# Design review: a minibinder for the BEN domain-containing protein of Araneus ventricosus

Target sequence: MKEENKEVLGEMMKFGVNTIPAAKLALFRSDYSKYVGDLLDICFGRETLSESVLKCNENRTSKTIVLDEGTINDIMAHVMEKFQPISIGMVRAAIRQKLNTYHKLKQRNGM

Starting binder: QLSASDLSEDERDDAEDAIFDYLNDNIDKFSTENAFGQVLEAAEKDGLIPIGYAEIMSSDGQYFRAMNELVSDYIREFQ

Modelled complex:
Amino acid sequence: MKEENKEVLGEMMKFGVNTIPAAKLALFRSDYSKYVGDLLDICFGRETLSESVLKCNENRTSKTIVLDEGTINDIMAHVMEKFQPISIGMVRAAIRQKLNTYHKLKQRNGM
Amino acid sequence: QLSASDLSEDERDDAEDAIFDYLNDNIDKFSTENAFGQVLEAAEKDGLIPIGYAEIMSSDGQYFRAMNELVSDYIREFQ
């Protein structure tokens, strides 16, 4: 007996300090760029994303948050494996576009 | 200047930052058709990305198609 459901703990995926059940990832949108966006929302949250950049740029004025590199690296590796064949450049572009969307929403809301 | 090699990740990241900043400030000037191509050409013409980058970034077919879809979705969302 068993049951057995002998528990195999539901598979958990790690993205930096974030641990997300695989079952939750299965609810994400299926297009790779939208999947990346859903993963960013969970790992960082919309408020953080609206204030963050992927990489510090010398041409930018100060006071921007750079997203945690370890978390981003785990996200990119996961997405590239799941959605083969896509390149790291495509994944980074999707991340940047998600950030750009939140920056624009923040700008338009008069914040 | 640029040899047969593609842009580095850093060079691509910097160019994309400039392009998206330009897009954000000028979103009403672009349509969804060939959206990334439009923004690339405009940004290079205005000196926001180095000369030659629009050609290089548009020559990687997979990347260019993906960016067109991303930018088109962005424009459509904010209409």

All structures and binding outcomes described here were computed, and none were measured.

## 1. L2R/V71I

For this binder, L2R/V71I was predicted to help binding, and the variant replaced the starting design as the reference. Binder loop position 2 made no lasting contact as leucine or arginine. On helix 4, the larger Ile71 only grazed target Gln97, as Val71 had. These contacts did not explain the gain.

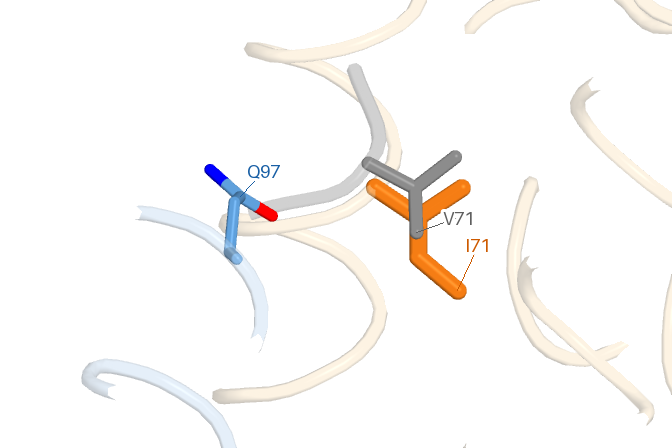
V71I beside target Gln97, with the old side chain gray, the new one orange and the target blue. The close-ups each come from a single predicted structure, whose polar contacts are dashed; the text goes by what most predictions agree on, which may be fewer bonds.

## 2. K45R/E69S

With K45R/E69S, the complex was predicted to form more readily, and both mutations were carried forward. Neither binder position 45 on helix 2 nor position 69 on helix 4 engaged the target steadily, before or after, so the cause remained unclear.

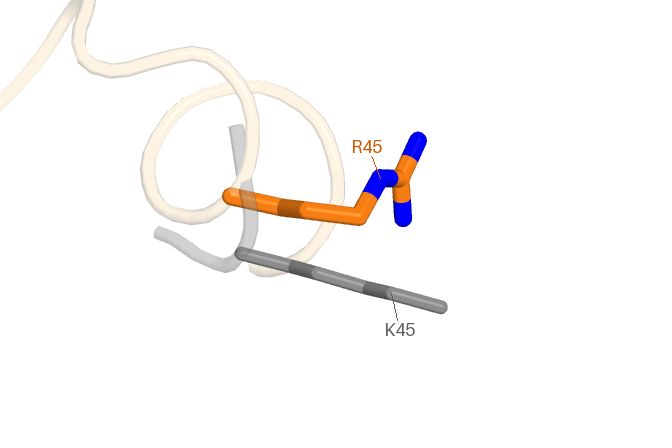
K45R on the binder, with no target residue near enough to draw.

## 3. S3R/N24G/T32D

The modelled binding of S3R/N24G/T32D was stronger than that of the reference, which it replaced. On binder helix 1, Asn24 had only brushed target Asn100 and Lys104. Gly24 made a backbone hydrogen bond to Lys104, and binder Tyr74 gained packing against that lysine. Removing the side chain may have made room, although the loop mutations at 3 and 32, which made no steady contact, could also have contributed.

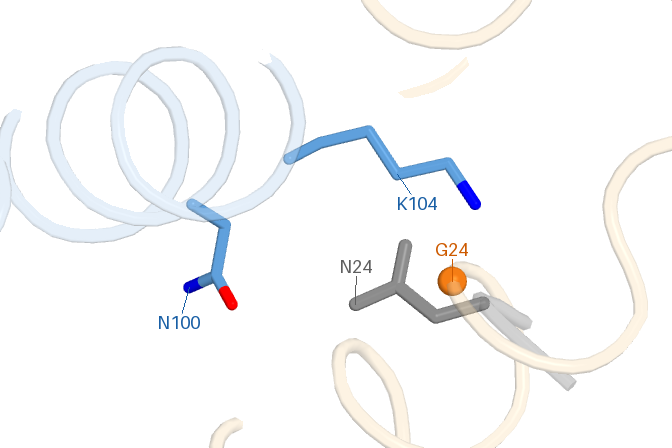
N24G with target Asn100 and Lys104.

## 4. E16Y/D21E

Taken as a pair, E16Y/D21E appeared to strongly disfavor predicted binding and was dropped. On binder helix 1, Glu16 had packed against target Ala93 and Arg96 and formed a salt bridge with the latter; Tyr16 merely skimmed Arg96. Binder Glu21 preserved the aspartate's bridge to target Arg60, making position 16 the likelier cause.

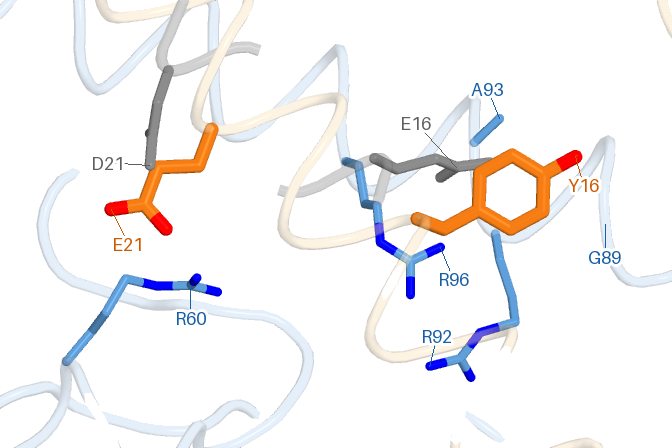
E16Y/D21E with target Arg60, Gly89, Arg92, Ala93 and Arg96.

## 5. D10A/E16D/D21P

Against the reference, the computed binding of D10A/E16D/D21P was judged far worse. The original helix 1 acids had paired with target Lys55, Arg96 and Arg60, respectively, and the variant could not be placed reliably. Lost charges, a shorter reach at 16 and a helix-disrupting proline were all plausible causes.

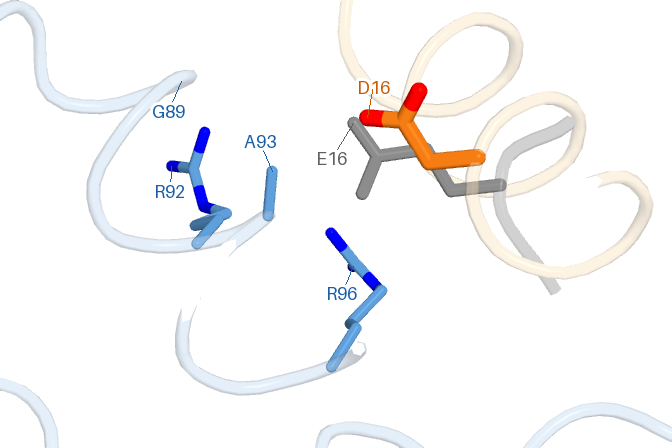
E16D with target Gly89, Arg92, Ala93 and Arg96.

## 6. E16F/Y74W

E16F/Y74W was predicted to hinder binding severely, and no dependable binding geometry emerged. Phenylalanine could not reproduce binder Glu16's salt bridge to target Arg96. On helix 4, tryptophan may have been too bulky where Tyr74 had rested against target Asn100, Thr101 and Lys104.

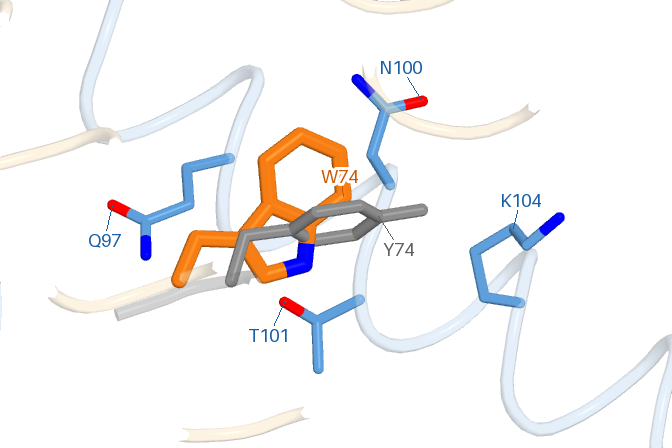
Y74W with target Gln97, Asn100, Thr101 and Lys104.

## 7. E77R

Upon E77R, the complex was expected to form more readily, and this variant became the reference. On binder helix 4, Glu77 had lightly touched target Thr101, and Arg77 added only a glancing contact with target Leu105. Meanwhile, binder Asp13 took over Asp10's salt bridge to target Lys55, and binder Glu16 gained one to target Arg92. The benefit may therefore have been indirect.

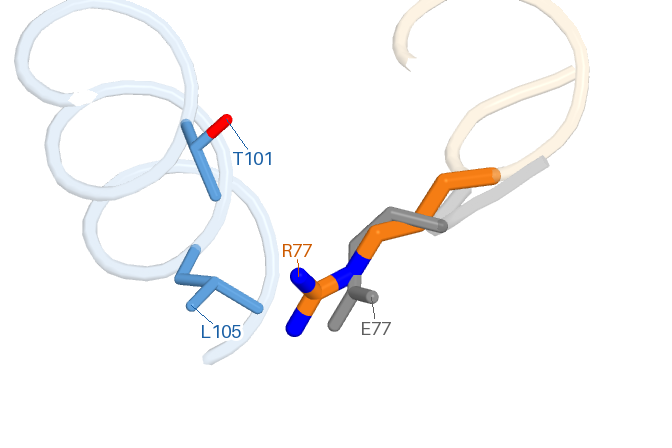
E77R with target Thr101 and Leu105.

## 8. E16F/Y63I/R77A

Predicted binding for E16F/Y63I/R77A was far weaker than for the reference. Binder Phe16 lacked the glutamate's bridges to target Arg92 and Arg96. On helix 4, Ile63 lost the tyrosine's packing against target Gly89, and Ala77 gave up the arginine's light contacts. With both helices affected, no single mutation could be blamed.

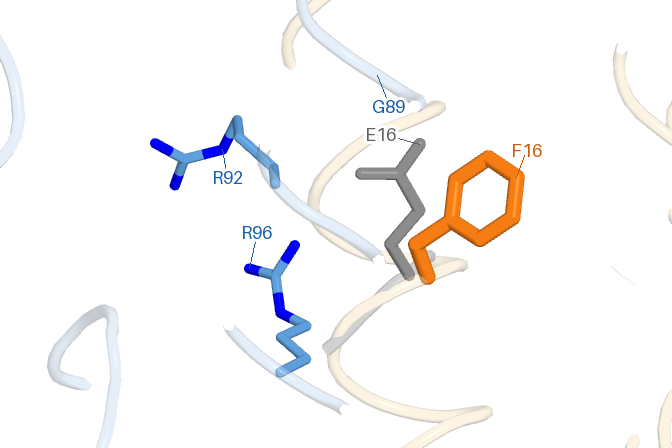
E16F with target Gly89, Arg92 and Arg96.

## 9. D13K/E16Y/Q62F

Taken together, D13K/E16Y/Q62F appeared to disfavor binding heavily in the prediction, leaving the binder's placement uncertain. Binder Asp13 had bridged target Lys55, Arg92 and Arg96, so a lysine there probably met repulsion. The variant also removed the charge of binder Glu16 and the amide of Gln62 on helix 4, a residue that had hydrogen-bonded to the backbone of target Pro85.

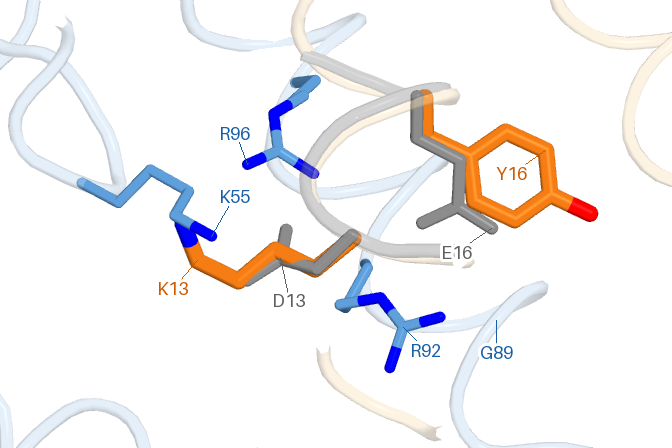
D13K/E16Y laid onto the earlier design's pose, with target Lys55, Gly89, Arg92 and Arg96.

## 10. E9Y/D13A/F78E

Compared with the reference, E9Y/D13A/F78E was judged far worse in modelled binding, and it gave no trustworthy complex. Binder helix 1 lost Glu9 and Asp13, both partners of target Arg92. On helix 4, a carboxylate was probably a poor substitute for the Phe78 ring, which had lain against target Thr101, Lys104, Leu105 and Arg108.

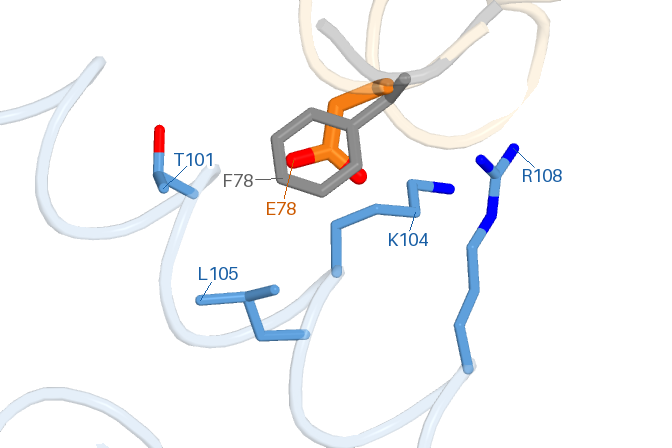
F78E laid onto the earlier design's pose, with target Thr101, Lys104, Leu105 and Arg108.

## 11. R12S/E16Y

For this binder, R12S/E16Y was computed to hinder binding greatly. Ser12 on helix 1 gave up only a marginal contact with target Arg92. Binder Tyr16 did pack against target Ala93 and Arg96 this time, but the glutamate's salt bridges were gone, suggesting that packing could not replace polar contacts here.

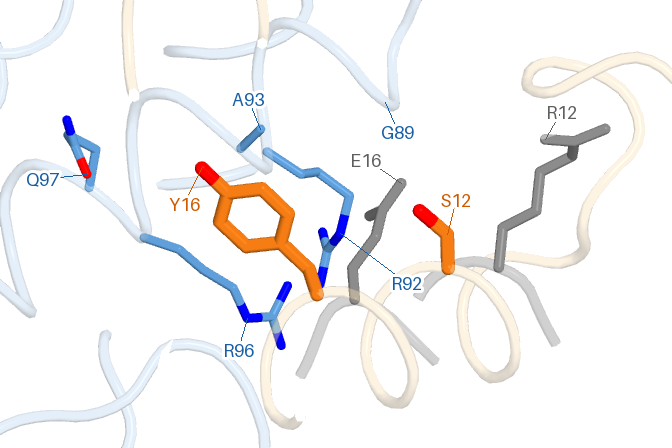
R12S/E16Y with target Gly89, Arg92, Ala93, Arg96 and Gln97.

## 12. E16L/F20H/L70Y

With E16L/F20H/L70Y, the complex was predicted to form far less readily, and its arrangement was unresolved. Binder Phe20 on helix 1 and Leu70 on helix 4 had both covered target Ala93. A more polar histidine and a larger tyrosine may have fitted that patch poorly, while binder Leu16 offered no charge to the target's arginines.

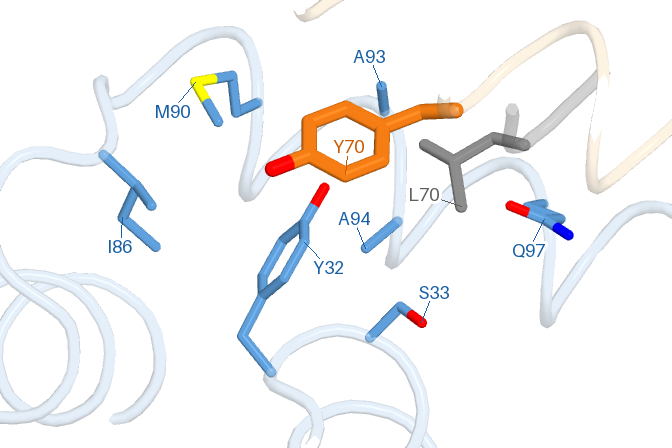
L70Y with target Tyr32, Ser33, Ile86, Met90, Ala93, Ala94 and Gln97.

## 13. E16Q/Y74F

The expected binding of E16Q/Y74F was on par with that of the reference, which was retained. Binder Gln16 traded salt bridges for hydrogen bonds to target Arg96 and the backbone of Gly89 and Ala93. Binder Phe74 still packed against target Gln97, Asn100 and Lys104, though no longer Thr101. Unless opposing effects cancelled, neither the charge at 16 nor the hydroxyl at 74 was essential.

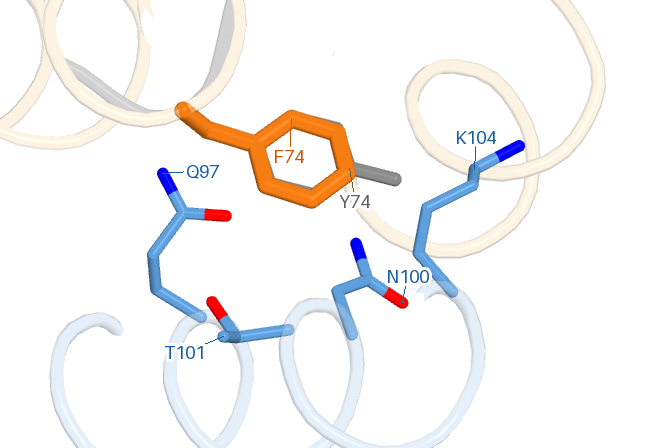
Y74F with target Gln97, Asn100, Thr101 and Lys104.

## 14. D17Q/D21Q/R77L

As a set, D17Q/D21Q/R77L appeared to sharply disfavor modelled binding. On binder helix 1, Asp17 had bridged target Arg60 and Arg96 and hydrogen-bonded to target Asn57. Gln17 made only faint contacts, and Gln21 lost its predecessor's bridge to Arg60. Amides seemed inadequate here, although replacing the favorable binder Arg77 with a leucine that grazed target Thr101 may also have mattered.

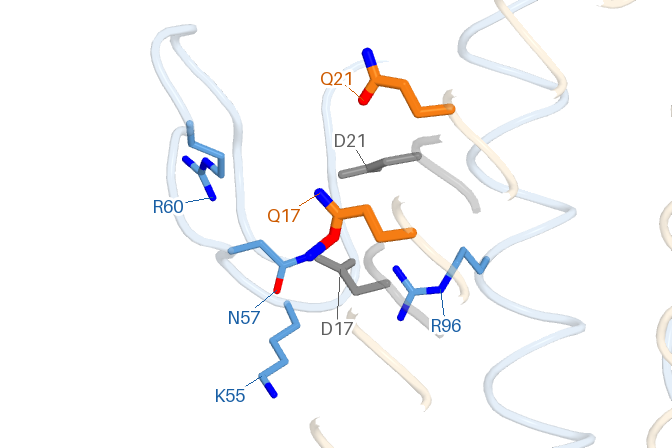
D17Q/D21Q with target Lys55, Asn57, Arg60 and Arg96.

## 15. F20L

Set against the reference, the predicted binding of F20L was judged far worse. Binder Phe20 had spanned target Ala93, Arg96 and Gln97, with a backbone hydrogen bond to target Asn100. Leu20 kept only the packing against Arg96. This isolated mutation suggested that the site needed the ring's broad surface as well as hydrophobicity.

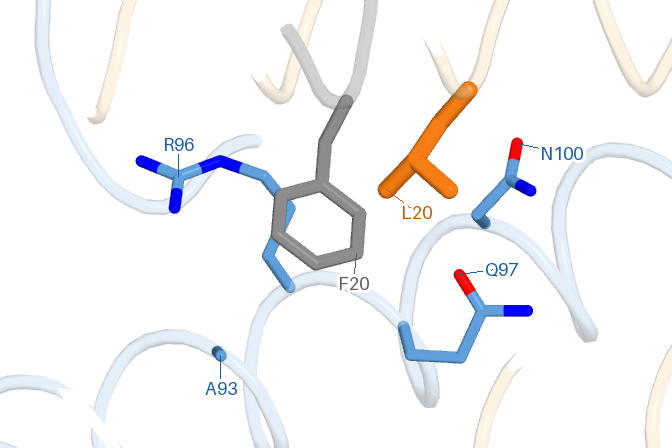
F20L with target Ala93, Arg96, Gln97 and Asn100.

## 16. Y74K

Y74K was predicted to hinder binding severely, and the binder found no convincing position on the target. Its Tyr74 ring had covered target Gln97, Asn100, Thr101 and Lys104. A flexible lysine probably lost that flat packing surface while bringing a like charge close to Lys104.

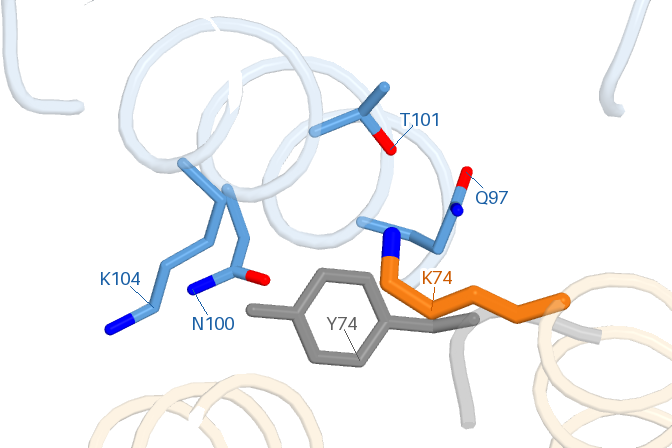
Y74K with target Gln97, Asn100, Thr101 and Lys104.

## 17. D14N/F20R

Upon D14N/F20R, the complex was expected to form much less readily, and no reliable bound structure resulted. Asn14 removed a helix 1 charge that had paired with target Lys55. Binder Arg20 would have put a positive charge near target Arg96 in place of the ring, a likely cost given F20L.

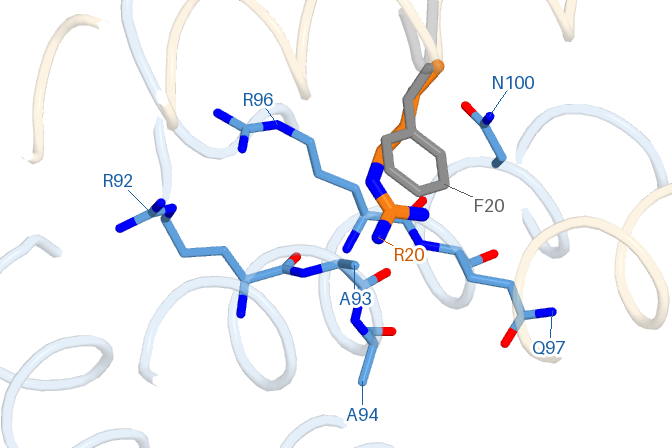
F20R laid onto the earlier design's pose, with target Arg92, Ala93, Ala94, Arg96, Gln97 and Asn100.

## Final design and target preferences

The best design was variant 7, carrying L2R/S3R/N24G/T32D/K45R/E69S/V71I/E77R. Its predicted binding was far better than that of the starting design.

Final binder: QRRASDLSEDERDDAEDAIFDYLGDNIDKFSDENAFGQVLEAAERDGLIPIGYAEIMSSDGQYFRAMNSLISDYIRRFQ

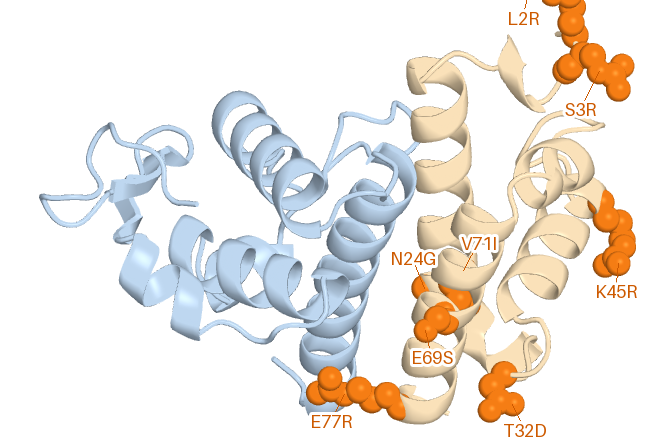
The final complex, with the target pale blue, the binder pale orange and side chains that differ from the start as orange spheres.

The predictions favored an acidic face on binder helix 1, with Glu9, Asp13, Asp14, Glu16, Asp17 and Asp21 meeting target Lys55, Arg60, Arg92 and Arg96. Position 16 seemed to need a polar side chain of glutamate's length: glutamine was tolerated, whereas aspartate, leucine and aromatics appeared only in much poorer variants, always alongside other mutations.

They also favored aromatic packing along the target helix from Ala93 to Arg108, supplied by binder Phe20, tyrosine or phenylalanine at 74, and Phe78. Single mutations supported this at 20 and 74. The binder's polar Gln62, aromatic Tyr63 and nonpolar Ala66, Met67 and Leu70 covered the target from Pro85 to Ala94, though none was tested alone.

The predicted gains came at the edge of the interface or away from it, and only Arg77 could be credited individually. The predictions thus favored varying the periphery, while avoiding leucine at 20, lysine at 74 and, less certainly, a proline in helix 1, the loss of several of its acids, or positive charges facing the target's basic patch.